Q: The target is a Lar-like restriction alleviation protein: MPKPKLRKAGRELVEKYGSLSAAPDEALAAVTKRCNGPCRKRKPLSEFHRYSGRSVDGFRAVCKQCRREAERERQRVKRKPAQEETE
The starting antibody Fv is: VH: QVQLQQPGAELVKPGASVKVSCKASGYSFDDYIIYWVKQRPGQGLEWIGRITPLYDIINYNQKFKGKATLTVDKSSSTAYMQLSSLTSEDSAVYYCAIQRLNGPQVMAYWGQGTSVTVSS VL: DIVMTQSQKFMSTSVGDRVSVTCKASQNIGSRLAWYQQKPGQSPKALIYSASNRASGVPDRFTGSGSGTDFTLTISNVQSEDLAEYFCQQYDELPQTFGAGTKLELK

The two are predicted to dock like this:
């Protein structure tokens, strides 16, 4: 895996708790990362779900907001009748 | 299958140094935190320190600063603890253990231990 | 440093019994407590983390409880293979520290 950049706030959490994901929720607001979802915004880690699978920081790459919007779009598509698809 | 392999024993003289290895297999080295723990007979367990290879962060118990030096060699998947200026107080079993960086907060896998004997 | 006190050094039990090992922290550590089992001649084995969560592969007869300063490891339906030494460990502050251990023996 590529080495992540760890800014001062993140380094302090890792030094205290061992990892970013081990830190308590109230401490996560001080650390930010870029959302890999459509918004592409830099957000605090508290805006990402914890993730026990493979990840660099123990959090999902796509923020909670972008994941909610993707779920709304899946529900909207399920309500439409099947339709013939052309490009 | 995560496995940690340590040498079984090291016999060393007072004043010398010893470097204890902990070779890992079955896992990606950056996915874990590596801990070192001392156990003297009848005296329980002492936390020496930890190293986090992903971030290159090392934390020592203040009691062991100047005594223990923790390093890793990612290319060989091996962690090392060097003990310096050895005295009889350093005679003990030394364990390496690993905890998932992102997961359960517990030392889930342990080496078999290295018995270090400091004898004149 | 946070002192972890296991007041009983030895406990006697019989197969099938229920036994509780206690651990007291010198300050509030929330639930950042683990339990380890060590059999003679072996490395420690993780049992419990976060005070009450079983580590992978640990039988459900092992139950952790407590928060703050007072913690308990309970073994229900004790088996002969549970004869070992049990250590609590706090990971709230560095250095992490262990209790002195409790040895579980058969009557």
């Amino acid at each position: 895996m590529p080495k992540p950049k760890l800014r001062k706030a993140g380094r302090e959490l890792v030094e205290k708790y061992g990892s970013l994901s081990a830190a308590p929720d109230e401490a996560l607001a001080a650390v930010t990362k870029r959302c890999n979802g459509p918004c592409r915004k830099r957000k605090p880690l508290s805006e990402f779900h914890r993730y026990s699978g493979r990840s660099v920081d123990g959090f999902r790459a796509v923020c909670k907001q972008c994941r909610r919007e993707a779920e709304r779009e899946r529900q909207r598509v399920k309500r439409k009748p099947a339709q013939e698809e052309t490009e | 299958q995560v496995q940690l392999q340590q040498p079984g024993a090291e016999l060393v003289k007072p004043g010398a140094s010893v470097k204890v290895s902990c070779k890992a297999s079955g896992y990606s080295f950056d996915d874990y935190i590596i801990y070192w723990v001392k156990q003297r007979p009848g005296q329980g367990l002492e936390w020496i320190g930890r190293i986090t290879p992903l971030y290159d962060i090392i934390n020592y118990n203040q009691k062991f600063k100047g005594k223990a030096t923790l390093t890793v060699d990612k290319s060989s998947s091996t962690a090392y603890m060097q003990l310096s200026s050895l005295t009889s107080e350093d005679s003990a079993v030394y364990y390496c253990a690993i905890q998932r960086l992102n997961g359960p907060q517990v030392m889930a896998y342990w080496g078999q231990g290295t018995s270090v004997t400091v004898s004149s | 440093d946070i002192v972890m006190t296991q007041s009983q050094k030895f406990m006697s039990t019989s197969v099938g019994d229920r036994v509780s090992v206690t651990c007291k922290a010198s300050q509030n550590i929330g639930s950042r407590l683990a339990w380890y089992q060590q059999k003679p001649g072996q490395s420690p084995k993780a049992l419990i983390y976060s005070a009450s969560n079983r580590a992978s592969g640990v039988p459900d007869r092992f139950t952790g409880s407590g928060s703050g300063t007072d913690f308990t490891l309970t073994i229900s339906n004790v088996q002969s293979e549970d004869l070992a030494e049990y250590f609590c460990q706090q990971y709230d502050e560095l250095p992490q520290t262990f209790g002195a251990g409790t040895k579980l023996e058969l009557k």
How does it sit?

A: The structures are computed, and every binding change reflects how a model rates the predicted interface, not a measurement. Numbering runs sequentially along each chain. Heavy CDR-H2 lies against target Pro4, Leu6 and the helix carrying Val14 and Glu15. Heavy CDR-H3 reaches the target loops around Ser21 and Ser55. This design is the first reference.

Q: What does heavy Ile33Gln + Ile57Tyr + Gln105His do?

A: It ranks far lower. In the reference, heavy Ile33 touches target Gly18, heavy Ile57 lies along target Arg11, Val14 and Glu15, and heavy Gln105 meets target Ala22. The variant cannot be placed reliably, so which change matters is unclear.

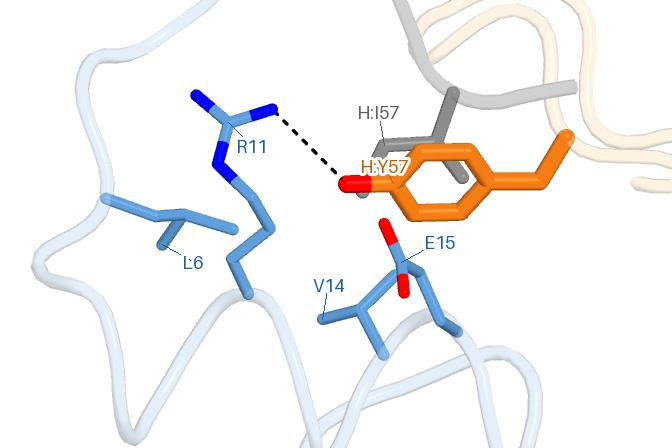
Heavy Ile57Tyr near target Arg11, Val14 and Glu15, with the old side chain gray, the new orange and the target blue. Only one of the repeated predictions is pictured each time, with dashes for its possible hydrogen bonds; a bond that most other predictions lack is treated as absent in the text.

Q: And heavy Ile33Tyr + Leu54Arg + Tyr55Arg?

A: The calculation strongly disfavors it and finds no dependable pose. Heavy Leu54 and Tyr55 normally cover target Pro4, with the tyrosine also reaching target Leu6 and Val14. Arginines probably suit this nonpolar patch poorly, especially beside target Lys3.

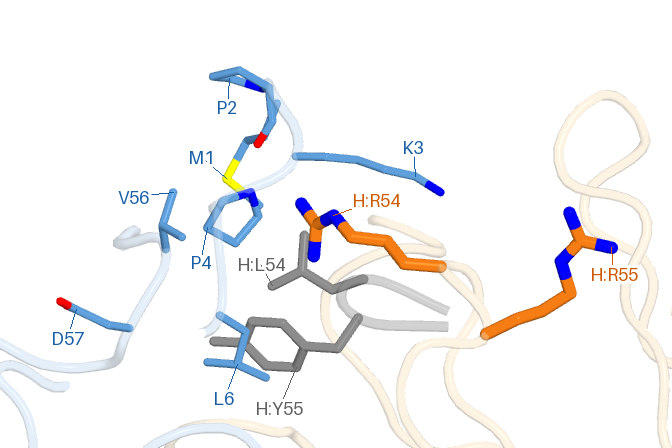
Heavy Leu54Arg and Tyr55Arg, overlaid on the earlier pose, near target Lys3, Pro4 and Leu6.

Q: What about heavy Asp31Met + Ile33Tyr + Gln105Met?

A: This is predicted to be very harmful, and its placement is uncertain. Heavy Asp31 has no steady contact to lose. Every step so far replaces heavy Ile33, so space beside target Gly18 may be tight, though none changes it alone.

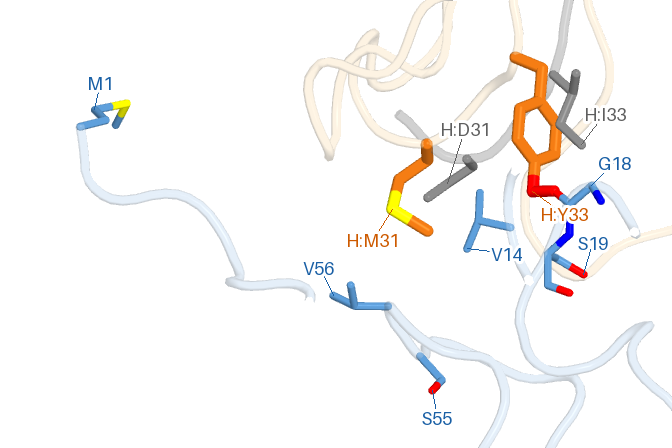
Heavy Ile33Tyr and Asp31Met near target Gly18, Ser19 and Val56.

Q: How does heavy Tyr55Arg + Arg100Leu with light Leu94Glu fare?

A: Predicted binding diminishes sharply, with no settled pose. Heavy Arg100 lacks steady contacts and light Leu94 only grazes target Glu15. Losing the heavy Tyr55 ring is the likelier cause, although the new light glutamate could also repel target Glu15.

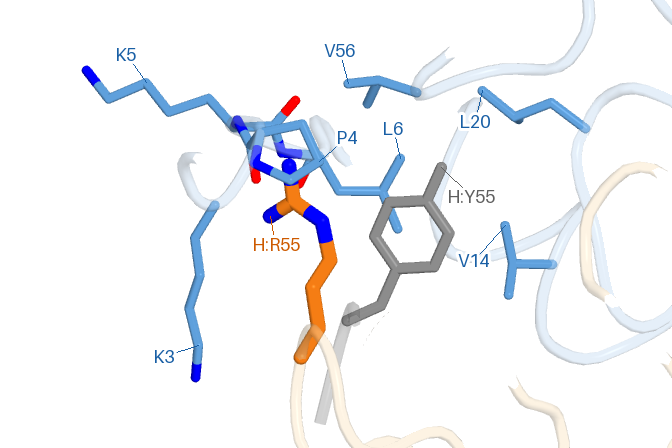
Heavy Tyr55Arg, overlaid on the earlier pose, near target Pro4, Leu6 and Val14.

Q: What happens with heavy Arg50Glu + Asp56Glu + Asn102Glu?

A: It ranks far below the reference and yields no trustworthy complex. Several polar links are disturbed at once. Heavy Arg50 hydrogen-bonds to the target Glu15 backbone, heavy Asp56 forms a salt bridge with target Lys3, and heavy Asn102 bonds to target Ser21 and the backbone of Ser55 and Val56. Glutamate cannot replace those arginine and asparagine donors.

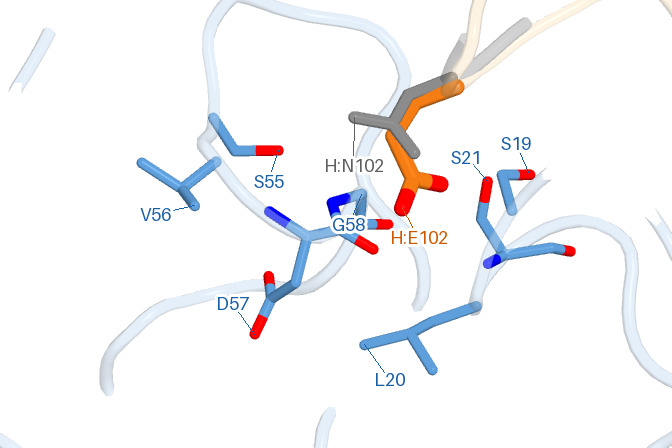
Heavy Asn102Glu, overlaid on the earlier pose, near target Ser21, Ser55 and Val56.

Q: And heavy Asp31Gly + Arg100Ser + Leu101Met?

A: It is predicted to be harmless but no better, so the reference stays. Heavy positions 31 and 100 make no steady contact before or after. Heavy Met101 keeps leucine's packing and backbone bond with target Ser19, and adds a backbone bond to target Ser21.

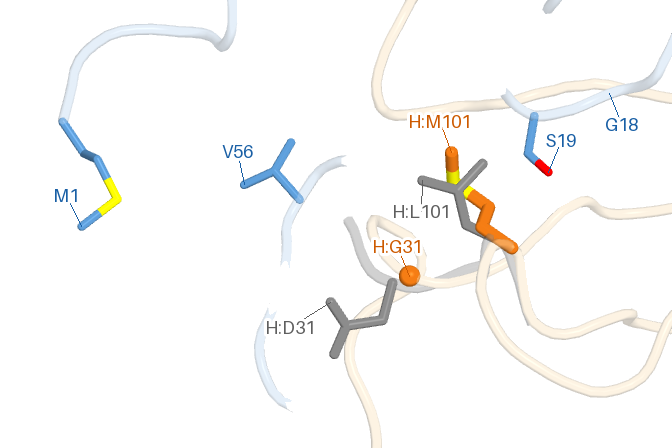
Heavy Leu101Met and Asp31Gly near target Gly18, Ser19 and Val56.

Q: What of heavy Asp31Val + Arg50Glu + Tyr55Trp?

A: The calculation disfavors it by a wide margin, leaving the pose unresolved. Heavy position 55 stays aromatic, but heavy Arg50 again gives way to an acid, which may be unwelcome near target Glu15.

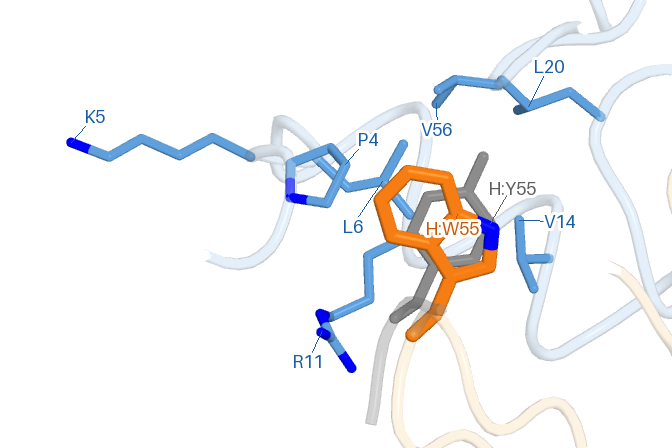
Heavy Tyr55Trp near target Pro4, Leu6 and Val14.

Q: What does heavy Asn59Val + Asn102Trp with light Leu94Pro do?

A: It is predicted to boost binding and becomes the reference. Heavy Trp102 trades asparagine's hydrogen bonds for a broad contact with target Gly53, Arg54 and Ser55. Heavy Val59 rests against target Glu15 and light Pro94 against target Lys16, where their predecessors only brushed the target. Heavy Asp31 gains a salt bridge with target Arg54, and heavy Arg50 adds bonds to the target Val14 and Lys16 backbone. A closer overall fit plausibly explains the gain.

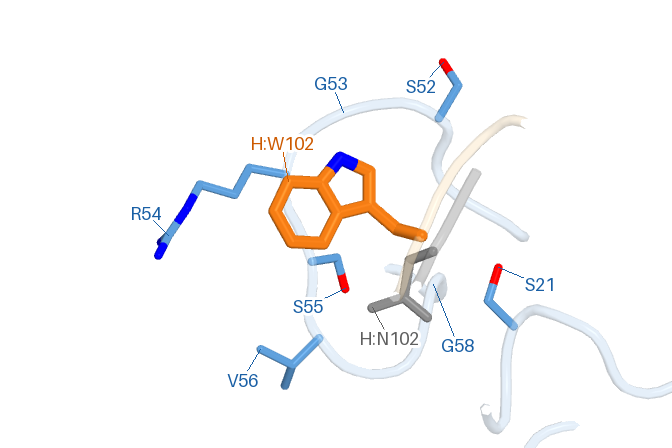
Heavy Asn102Trp near target Gly53, Arg54 and Ser55.

Q: From there, heavy Arg50Thr + Leu54Ile + Tyr55Leu?

A: It ranks much lower, without a credible pose. Threonine is probably too short for heavy Arg50's bonds to the backbone of target Val14, Glu15 and Lys16. Leucine also offers less surface than heavy Tyr55 to target Pro4, Leu6 and Val14.

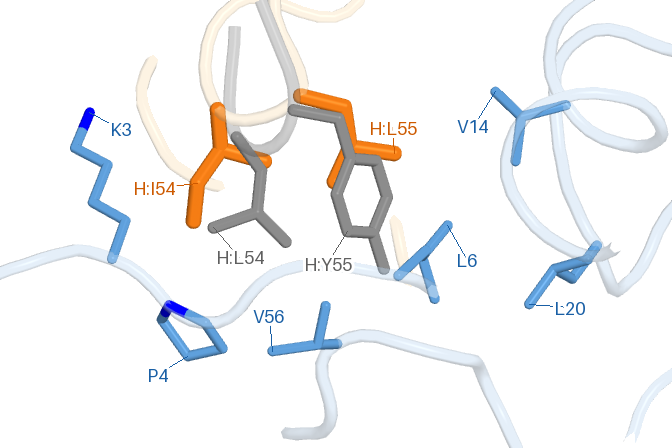
Heavy Tyr55Leu and Leu54Ile near target Pro4, Leu6 and Val14.

Q: And heavy Leu54Ile + Gln105Pro with light Arg32Val?

A: This is favored by the calculation, and all three carry forward. Heavy Ile54 keeps target Pro4 and Val56, heavy Pro105 keeps target Ala22, and light position 32 moves from target Tyr17 to Pro24. Heavy Leu101 loses its packing against target Ser19, which heavy Ile33 picks up. New hydrogen bonds join heavy Trp102 to the target Ser52 backbone and the heavy Gly103 backbone to target Ser21. Proline may help by stiffening CDR-H3, but its effect is not isolated.

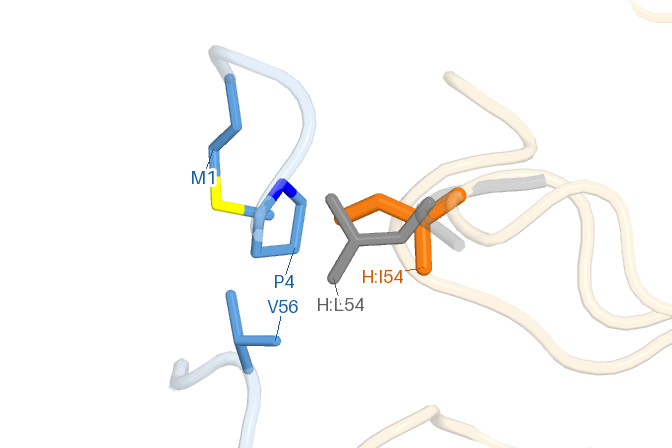
Heavy Leu54Ile near target Pro4 and Val56.

Q: What about heavy Tyr55Trp + Leu101Met with light Tyr91Phe?

A: The set is predicted to be helpful, making it the new reference. Heavy Trp55 retains target Leu6 and Val14, extends to Lys3 and Val56, and hydrogen-bonds to the Pro4 backbone, as its larger ring and NH allow. Heavy position 101 shifts from target Val56 to Ser19, while light Phe91 remains marginal. Target Tyr17 loses its contacts with heavy Arg50 and light Asp92. Since tryptophan fits here, its earlier poor showing more likely reflects the accompanying heavy Arg50Glu.

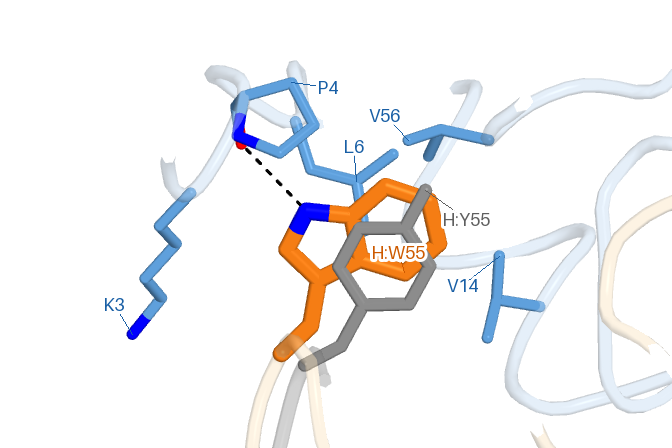
Heavy Tyr55Trp near target Lys3, Pro4, Leu6, Val14 and Val56.

Q: How does heavy Met101His + Trp102Thr with light Pro94Trp compare?

A: It ranks far lower. Heavy His101 bonds to target Ser19, Ser21 and Ser55, and light Trp94 to the target Lys16 backbone. Heavy Thr102 bonds to target Ser52 and Gly53 but gives up tryptophan's cover of Arg54 and Ser55. Heavy Trp55 and Gly103 also lose hydrogen bonds, and heavy Pro105 leaves target Ala22. The new polar links apparently do not compensate.

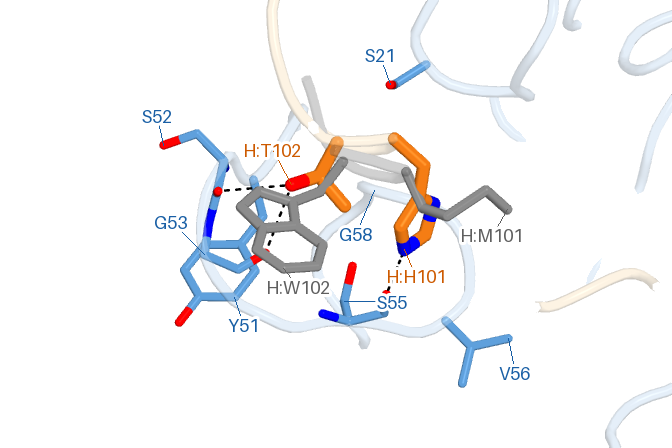
Heavy Trp102Thr and Met101His near target Ser21, Ser52, Gly53 and Ser55.

Q: And heavy Thr52Ala + Gly103Glu with light Asp92Asn?

A: A large drop in binding is predicted. Heavy Thr52 rests against target Val14 and bonds to the Gly18 backbone, whereas alanine lacks the hydroxyl and hardly reaches Val14. Heavy Glu103 loses glycine's backbone bond to target Ser21, perhaps by reshaping the loop. Light position 92 stays peripheral.

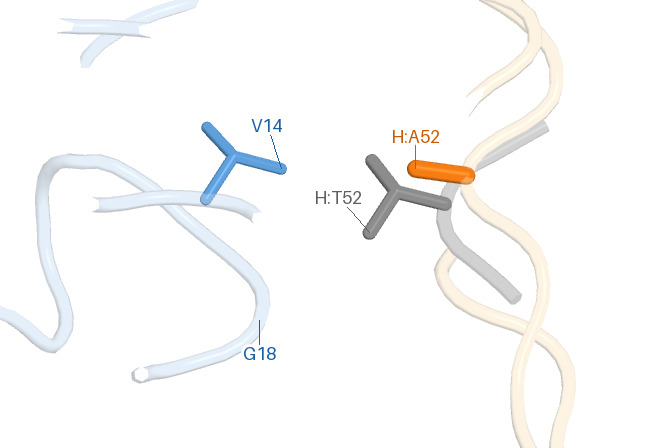
Heavy Thr52Ala near target Val14 and Gly18.

Q: What does heavy Asp30Asn + Arg50Val + Ile54Thr give?

A: It is strongly disfavored, and the model cannot settle its position. Heavy Asp30 has no steady contact, but heavy Val50 cannot donate arginine's hydrogen bonds, and heavy Thr54 brings polarity toward target Pro4 and Val56. Every step replacing heavy Arg50 fares badly, though always alongside other substitutions.

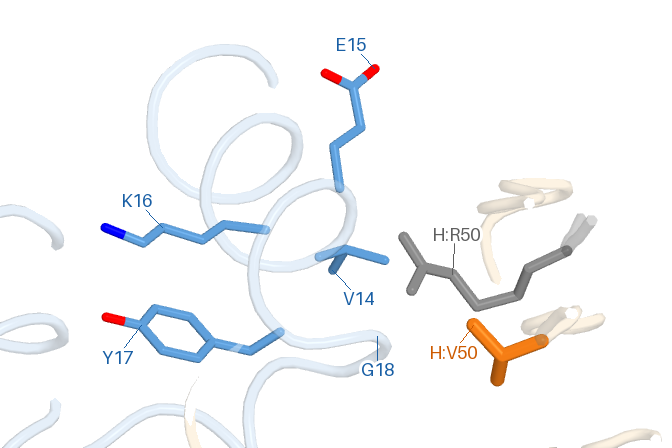
Heavy Arg50Val near target Val14, Glu15 and Lys16.

Q: And heavy Thr52Ser with light Phe91Tyr + Asp92Ser?

A: It is predicted to diminish binding, less severely. Heavy Ser52 keeps the bond to target Gly18 but loses Val14, suggesting that threonine's methyl matters. Both light positions stay at the fringe. Heavy Trp55 also loses target Val56, and heavy Trp102 loses target Ser21 and Ser55.

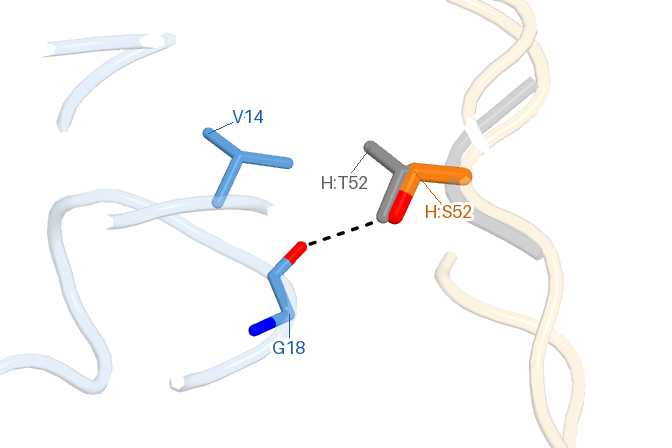
Heavy Thr52Ser near target Val14 and Gly18.

Q: Which design comes out best?

A: The one carrying heavy Leu54Ile + Tyr55Trp + Asn59Val + Leu101Met + Asn102Trp + Gln105Pro and light Arg32Val + Tyr91Phe + Leu94Pro. It ranks far above the start, with a confidently predicted interface.

Its sequence is: VH: QVQLQQPGAELVKPGASVKVSCKASGYSFDDYIIYWVKQRPGQGLEWIGRITPIWDIIVYNQKFKGKATLTVDKSSSTAYMQLSSLTSEDSAVYYCAIQRMWGPPVMAYWGQGTSVTVSS VL: DIVMTQSQKFMSTSVGDRVSVTCKASQNIGSVLAWYQQKPGQSPKALIYSASNRASGVPDRFTGSGSGTDFTLTISNVQSEDLAEYFCQQFDEPPQTFGAGTKLELK

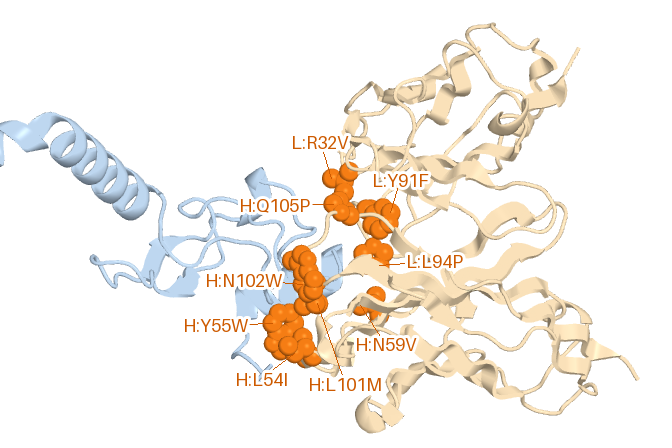
The final complex, with the target pale blue, the binder pale orange and the changed side chains as orange spheres.

Q: What does this target want from a binder?

A: The predictions favor a heavy-chain interface combining nonpolar cover with hydrogen bonds to the target backbone. Heavy Ile54, Trp55 and Ile57 cover the patch around target Pro4, Leu6, Val14 and Val56, while heavy Trp102 spans target Ser52 to Ser55. Heavy Arg50 supplies long-reaching donors to the helix end, and heavy Thr52 offers both a hydroxyl and a methyl. Acids at heavy 31 and 56 pair with target Arg54 and Lys3. Compact residues suit heavy 33, 59, 103 and 105 and light 32 and 94.

The predictions disfavor designs that replace heavy Arg50, put arginine on the nonpolar patch, enlarge heavy 33 or 103, or shrink heavy Thr52 or Trp102. Because the substitutions come in groups, each of these preferences remains an inference.